# Edits to a minibinder against a clostridial DUF2383 protein

The target was a DUF2383 domain-containing protein from Clostridia.

Target sequence: MNQTVSLLKEIWSGARQGLESLRAILDITDDTNFRNELYNQETQYQNIVRDAENQLAAQNDRPDGVNAMTRVCTWTGIRMDTFANKSTPHLIGMIIQGNTMGIIEITKVRADYPEADQNAHSLAAALITLQQDNIDRCLPLLQQAEALTAAR

Starting binder: EEEKLSKLDFSDLSSKPIRVLSRALRLFMRRAGQDPSFVDRFIGALKRGDQEQIDDFIDFLREFFNIQ

Folding the sequences together gives this model.
């Protein structure tokens, strides 16, 4: 089995799930600071997706697809739950949750494919770093949003 | 048997990644009324590369977040 292709497909899938989820939240939230953060995350996730696609193409392969086949996405319930609770603290919490599970999933996937080439492992590390930075930026946003909600 | 490659995965993470992940997981455990000491056990499993415990923790987290 080609471990490089397997790792790249998992990186692509994780980044696509993050990208799809944040776009769904962008369609819902009107909080300007949170929207600006999500645009930043969108750009960074798009870069990971593009790099994964480029590395797969160099292997004469392509992603498996983005449809509902990725049912293990930790963000699957976001749309239904988000329709019921559109508060800014809730939505920020869902972004933190998705990035947290993303880090954990990619860390496990790297262990499954130790012989994948260095470029694929570097991309996995880049995705992990992005998701950590997203959490780090979103935690104070959540605290701020919670304080404003409590003040009302 | 040789050391599992899970150690390599976590050795690629800086101390910042561990700190950020721990903070996020503690937040979610507290919001759900769960014991945050779970987080220490999970982070320990990641650092040791204990694949079976990591898999168990991942299964728990998927169920935990999907049940909300």
């Amino acid at each position: 089995m080609n471990q490089t292709v397997s790792l790249l497909k998992e990186i692509w899938s994780g980044a696509r799930q993050g990208l799809e989820s944040l776009r769904a939240i962008l369609d819902i939230t009107d909080d300007t600071n949170f929207r600006n953060e999500l645009y930043n995350q969108e750009t960074q996730y798009q870069n990971i997706v593009r790099d994964a696609e480029n590395q797969l193409a160099a292997q004469n392969d392509r992603p498996d697809g983005v449809n509902a086949m990725t049912r293990v996405c930790t963000w699957t319930g976001i749309r239904m739950d988000t329709f019921a609770n559109k508060s800014t603290p809730h939505l920020i919490g869902m972004i933190i949750q998705g990035n947290t599970m993303g880090i954990i999933e990619i860390t496990k996937v790297r262990a499954d494919y130790p012989e994948a080439d260095q470029n694929a492992h570097s991309l996995a590390a880049a995705l992990i770093t992005l998701q950590q930075d997203n959490i780090d930026r979103c935690l104070p946003l959540l605290q701020q949003a919670e304080a404003l909600t409590a003040a009302r | 048997e040789e050391e599992k490659l899970s150690k390599l995965d976590f050795s690629d993470l800086s101390s910042k990644p561990i700190r950020v992940l721990s903070r996020a997981l503690r937040l979610f455990m507290r919001r759900a009324g769960q014991d945050p000491s779970f987080v220490d056990r999970f982070i320990g499993a990641l650092k040791r590369g204990d694949q079976e415990q990591i898999d168990d923790f991942i299964d728990f987290l998927r169920e935990f977040f999907n049940i909300q």

All structures and effects described here were computed, and none comes from a binding measurement.

## 1. F28L and A32H

F28L and A32H, in the binder's second helix, gave a predicted gain. Leu28 kept phenylalanine's contacts with target Ile96 and Gln97 and added Thr100, while His32 only grazed Gln97. Binder Ala24 also reached target Ile135, and binder Arg31 hydrogen-bonded to the target backbone at Pro89. The smaller leucine may have seated the helix better, although neither edit was tested alone. Both entered the parent sequence.

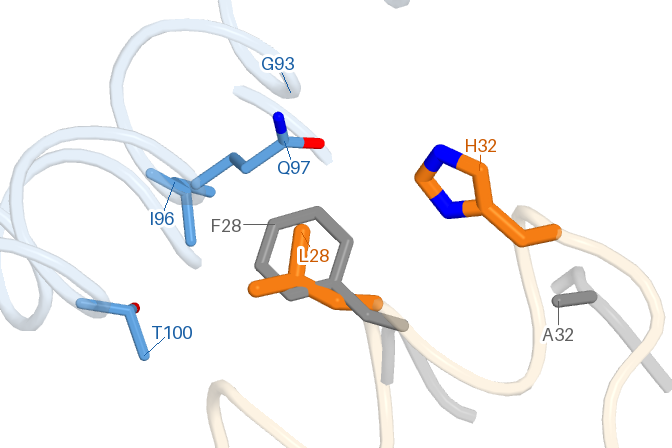
F28L and A32H near target Ile96, Gln97 and Thr100, with old side chains gray, new ones orange and target residues blue. The close-ups each come from a single predicted structure, whose polar contacts are dashed; the discussion ignores those that don't recur across predictions.

## 2. L5R, L21Y and F65R

Together, L5R, L21Y and F65R were predicted to be strongly deleterious and were discarded. No reliable binding arrangement emerged. Binder Leu21 had rested against target Ile104, and binder Phe65 against Gln97 and Met101, so added bulk or charge there may have been responsible. Binder Leu5 had been peripheral.

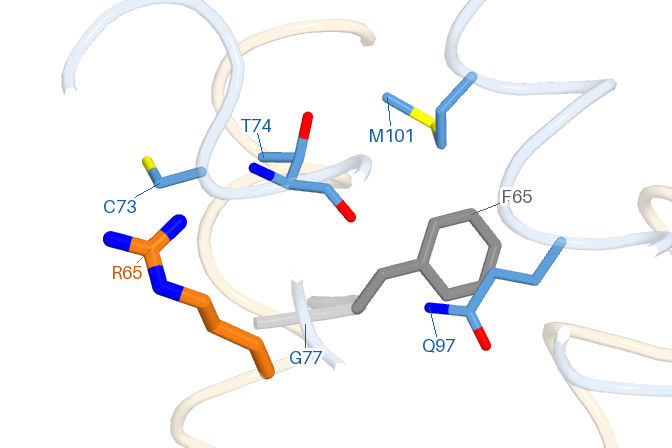
F65R near target Gln97 and Met101.

## 3. P17T

P17T, in the second helix, produced a large predicted gain and was carried forward. Proline had simply lain against target Gln132, whereas threonine hydrogen-bonded to it. In the preceding binder loop, Phe10 gained contact with target Lys108, and Leu13 with Thr107. A small polar side chain appeared to suit the glutamine and help the loop settle.

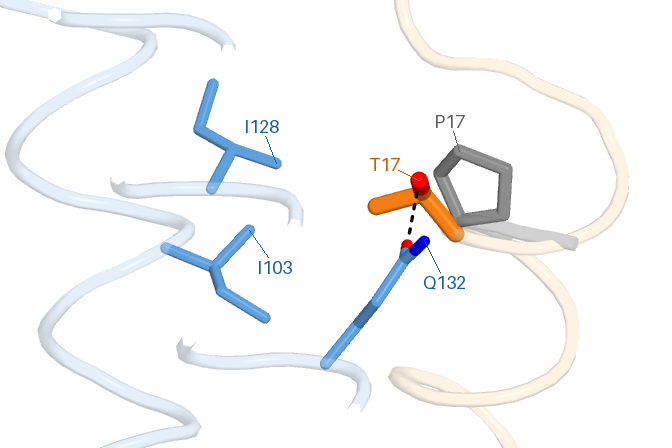
P17T near target Ile103, Ile128 and Gln132.

## 4. H32Q and L61H

H32Q with L61H was predicted to weaken binding, leaving the parent sequence unchanged. Binder Gln32 had no stable partner. His61, in the fourth helix, still met target Met101, but the binder shifted, its Arg62 losing a salt bridge to Glu105 and its Phe65 leaving Met101. Polar histidine was plausibly a poorer neighbour for methionine than leucine.

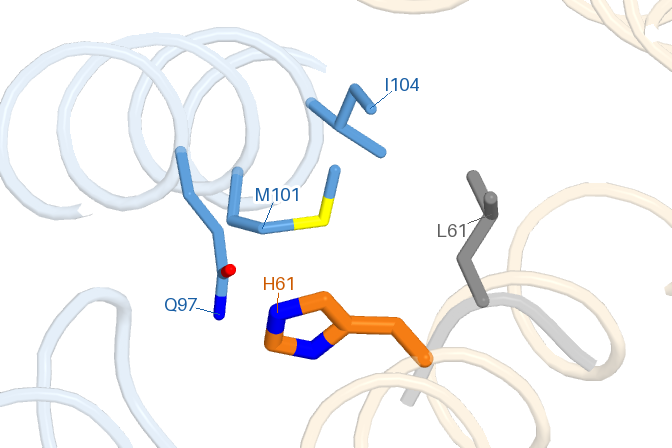
L61H near target Gln97, Met101 and Ile104.

## 5. K16N, L28N and R31H

A large predicted loss followed K16N, L28N and R31H, and none was kept. On the binder's second helix, Asn16 lost the salt bridge to target Asp133, and Asn28 retained only Gln97. His31 lost arginine's bridge to target Glu146 and its hydrogen bond to Pro89. Reduced charge pairing and nonpolar contact could both have contributed.

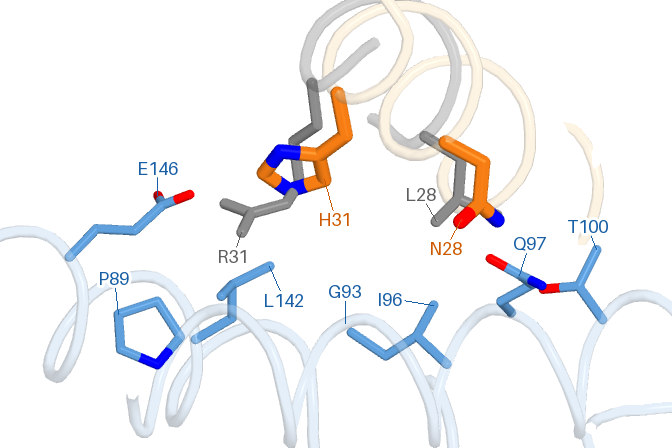
L28N and R31H near target Pro89, Ile96, Gln97, Thr100 and Glu146.

## 6. A24I, F42R and I67L

The combination of A24I, F42R and I67L was predicted to weaken binding sharply and was dropped. The complex could not be modelled reliably. Binder Ala24 had fitted against target Thr100 and Ile135, Phe42 against Ile104, and Ile67 against Cys73 and Thr74. Crowding at position 24 or charge beside Ile104 were possible causes.

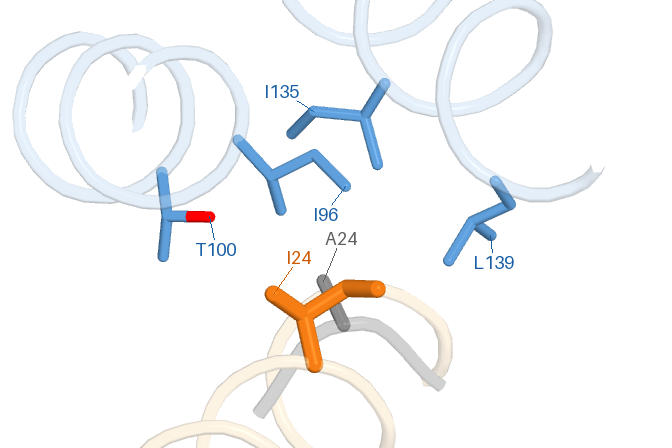
A24I near target Thr100 and Ile135.

## 7. R31M and L61G

R31M and L61G were predicted to be deleterious and were not retained. Binder Met31 touched target Gly93 but gave up arginine's interactions with Pro89, Leu142 and Glu146, having no charge to pair with the glutamate. Binder Gly61, lacking a side chain, scarcely reached target Met101.

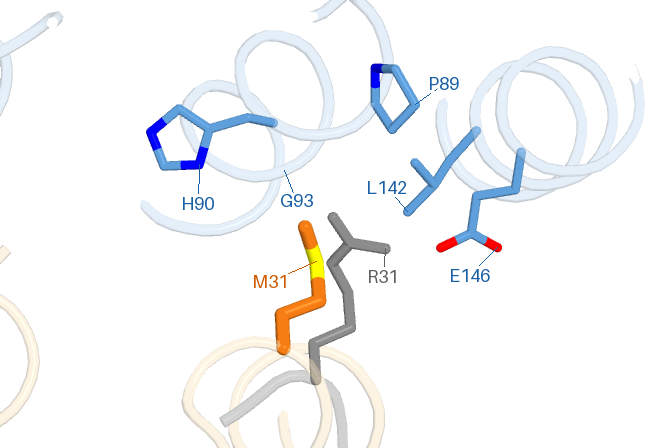
R31M near target Pro89, Gly93, Leu142 and Glu146.

## 8. F65W and Q68L

F65W and Q68L brought a predicted loss, so the parent sequence stood. Binder Trp65 kept target Gln97 and Met101 as partners, and the terminal residue remained marginal. Binder Ala24 lost contact with target Thr100, hinting that the larger ring disturbed the fit elsewhere.

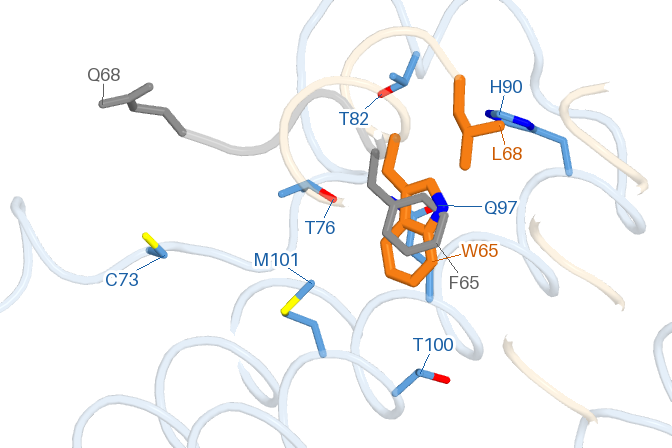
F65W and Q68L near target Thr82, His90, Gln97 and Met101.

## 9. T17H

T17H caused a large predicted loss, and threonine stayed. Binder His17 lay against target Gln132 without the hydrogen bond. Despite new contacts elsewhere, binder Phe10 and Leu13 lost target Lys108 and Thr107, respectively. This echoed the proline variant and suggested that threonine's compact shape and hydroxyl mattered more than polarity alone.

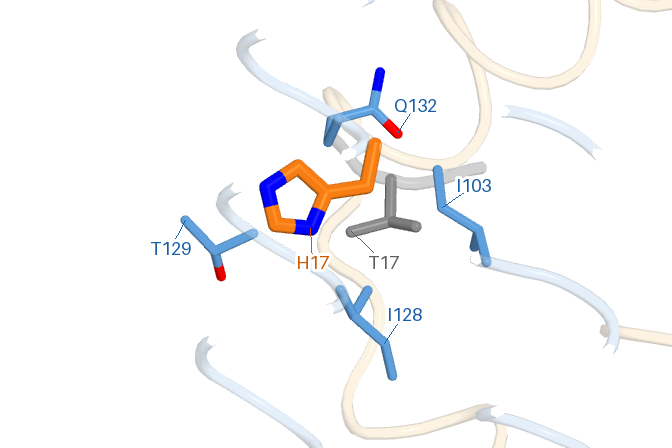
T17H near target Ile128, Thr129 and Gln132.

## 10. I54V

I54V, in the fourth helix, was predicted to be neutral and was not adopted. Neither side chain contacted the target consistently, which probably explained the tolerance. Binder Leu25 gained contact with target Ile104, without evident benefit.

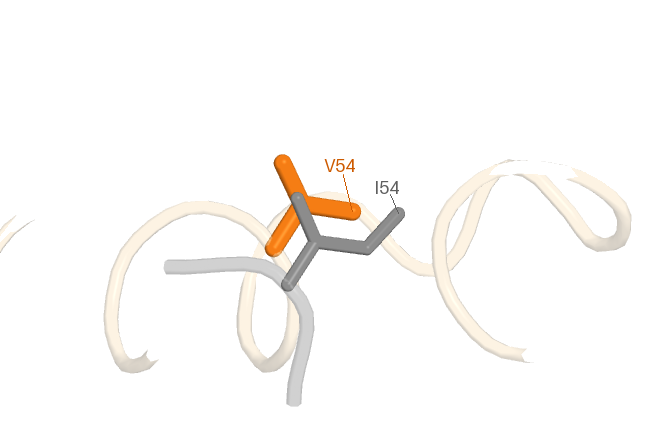
I54V, with no target residue close enough to be drawn.

## 11. F42H

F42H, in the third helix, was predicted to weaken binding and was set aside. Binder Phe42 had covered target Ile104, whereas histidine made no lasting contact. The smaller, more polar ring seemed ill suited to this hydrophobic spot.

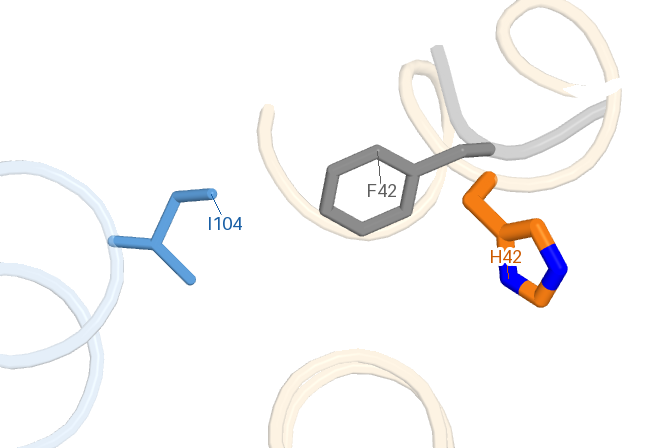
F42H near target Ile104.

## 12. F10Y, L27V and I58T

F10Y, L27V and I58T were jointly predicted to be beneficial, and all joined the parent sequence. Binder Tyr10 kept target Thr107 and Lys108 and exchanged Ile104 for Ala111. Binder Val27 met target Leu139 instead of Leu142, while Thr58 preserved the contacts with Ile104 and Lys108. Binder Ile54 also reached Lys108, and Arg31 settled against Pro89. This trial alone could not apportion the gain.

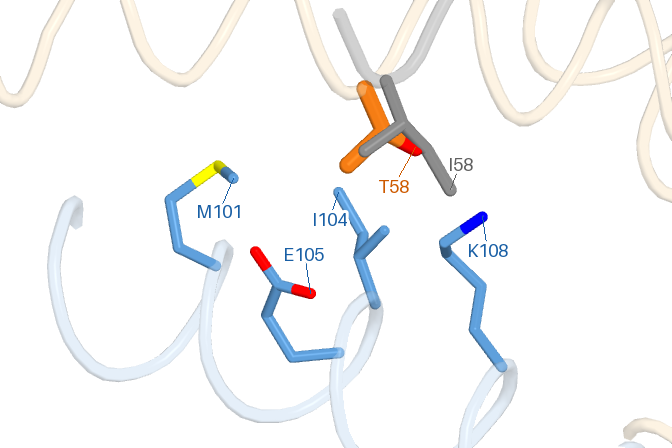
I58T near target Ile104, Glu105 and Lys108.

## 13. L25F

The predicted loss from L25F was large, and leucine remained. Binder Phe25 added target Ile104 to its Thr100 contact, and binder Leu21 gained both. However, binder Leu28 lost Thr100 and Thr58 lost Lys108. The ring may have wedged its neighbours out of place, outweighing the new contacts.

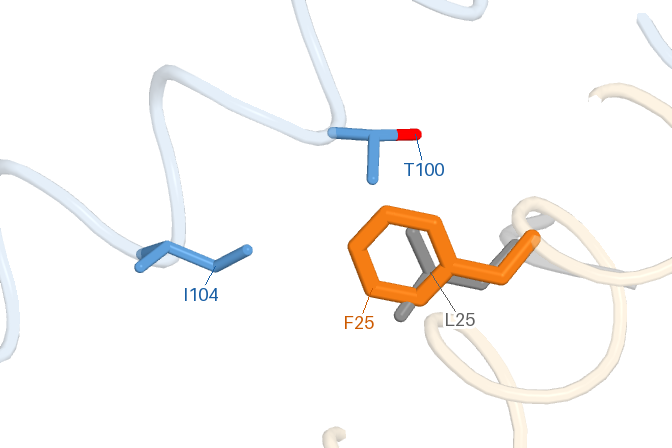
L25F near target Thr100 and Ile104.

## 14. Y10L, L13R and L28I

Y10L, L13R and L28I led to a predicted loss and were discarded. Binder Leu10 lost tyrosine's contacts, and Arg13 left target Thr107, suggesting that the loop had lost its anchors. Binder Ile28 kept leucine's partners. A new hydrogen bond from binder His32 to target Gln97 accompanied loss of the one from Arg31 to Pro89.

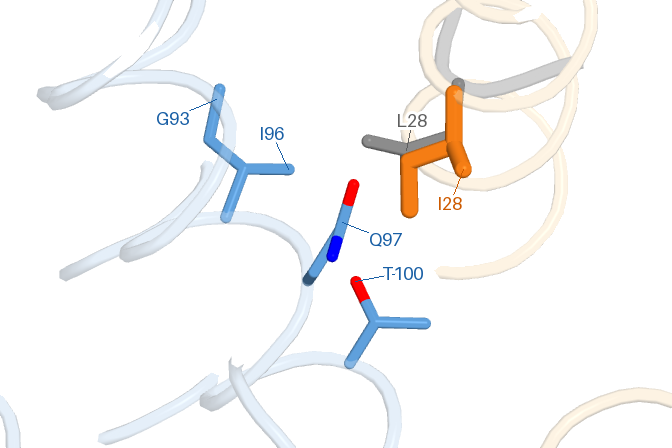
L28I near target Ile96, Gln97 and Thr100.

## 15. R23M and L28I

Pairing R23M with L28I was predicted to be deleterious, and neither was kept. Binder Met23 still lay against target Leu139 but could not form arginine's salt bridge with Asp136. Binder Ile28 again kept its partners, making the missing charge the more visible explanation, though a cost from isoleucine's branching remained possible.

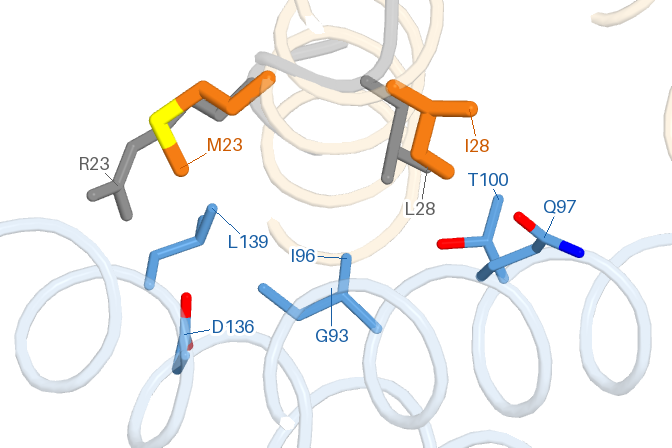
L28I and R23M near target Ile96, Thr100, Asp136 and Leu139.

## 16. L13M, R31S and F65D

L13M, R31S and F65D were predicted to weaken binding greatly and were dropped. Binder Met13 retained target Thr107, but short Ser31 only brushed Glu146. Binder Asp65 hydrogen-bonded to target Gln97 without the ring's contacts there and at Met101. The binder moved, and its Ile54 and Thr58 left Lys108, plausibly because two large anchoring side chains were gone.

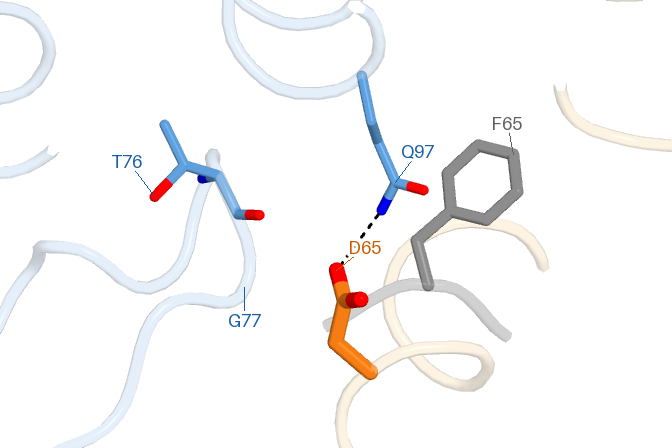
F65D near target Gly77 and Gln97, with the old binder overlaid on the new pose.

## 17. S14N, K16F and T58I

With S14N, K16F and T58I came a predicted loss, and the parent sequence was retained. Binder position 14 had contributed little contact. Binder Phe16 stayed against target Gln132 but forfeited lysine's salt bridges to Asp133 and Asp136. Binder Ile58 kept threonine's partners, while Ile54 lost Lys108.

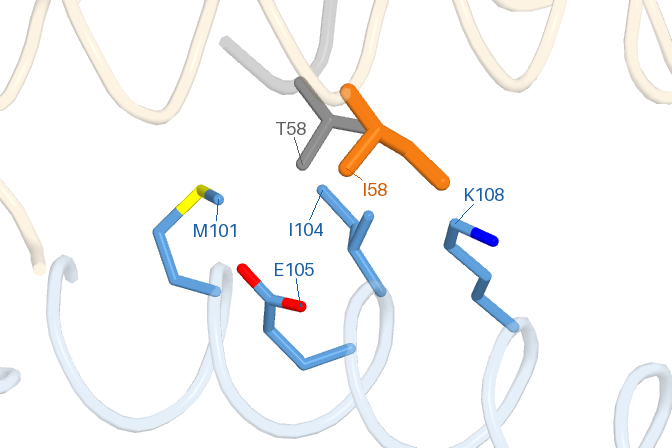
T58I near target Ile104 and Lys108.

## 18. E2N, L25N and R62W

E2N, L25N and R62W were predicted to be highly deleterious and were not adopted. Binder position 2 stayed clear of the target, and Asn25 nearly lost target Thr100. Binder Trp62 spread over Val72, Thr74, Met101 and Glu105 but lacked the salt bridge to Glu105. Binder Ala24 and Leu28 left Thr100, and Arg23 lost its bridge to Asp136, suggesting a loosened second helix.

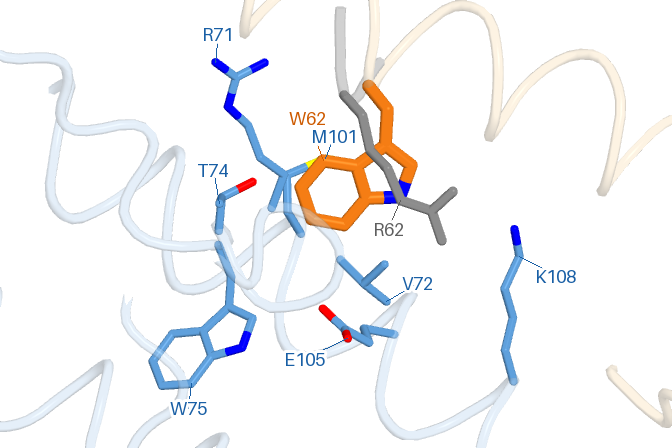
R62W near target Val72, Thr74, Met101 and Glu105.

## 19. T58I

On its own, T58I gave a predicted loss, so threonine was kept. Binder Ile58 touched target Ile104, but both it and binder Ile54 lost Lys108. The smaller, polar threonine may have accommodated the lysine better, implying that it contributed to the gain in trial 12.

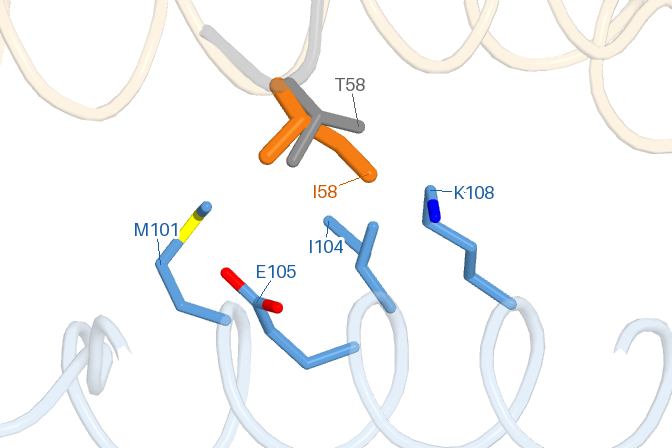
T58I near target Met101, Ile104 and Lys108.

## Final design and target preferences

The best design came from trial 12 and carried F10Y, P17T, L27V, F28L, A32H and I58T. It showed a large predicted gain over the start, with a confidently modelled interface.

Final binder: EEEKLSKLDYSDLSSKTIRVLSRALRVLMRRHGQDPSFVDRFIGALKRGDQEQIDDFTDFLREFFNIQ

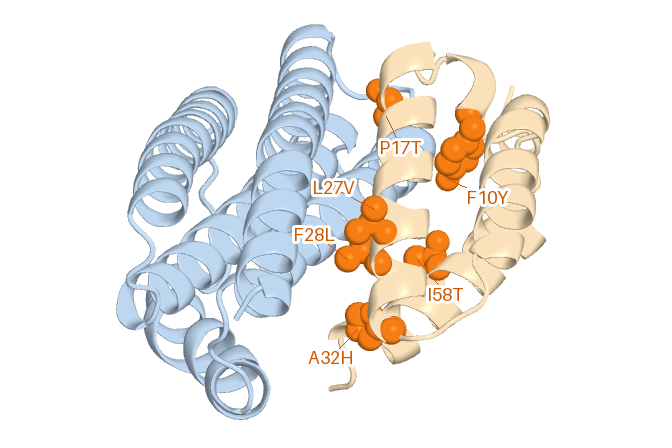
The final complex, with the target pale blue, the binder pale orange and side chains differing from the start as orange spheres.

The predictions favored a closely fitted nonpolar centre, with binder Ala24, Leu25 and Leu28 around target Thr100, Phe42 against Ile104, and Leu61 and Phe65 against Met101. Single edits supported Thr17 for hydrogen bonding to target Gln132, Thr58 beside Lys108, and retention of Leu25 and Phe42.

Evidence from combined edits favored positive charges facing the target's acidic residues: binder Lys16 at Asp133 and Asp136, Arg23 at Asp136, Arg31 at Glu146 and Arg62 at Glu105. It also favored an aromatic residue at binder position 10 and leucine at 13, holding the loop against target Thr107. The predictions argued against removing those charges, making the central residues polar, or placing bulky rings at binder positions 17 and 25, even where they added contacts.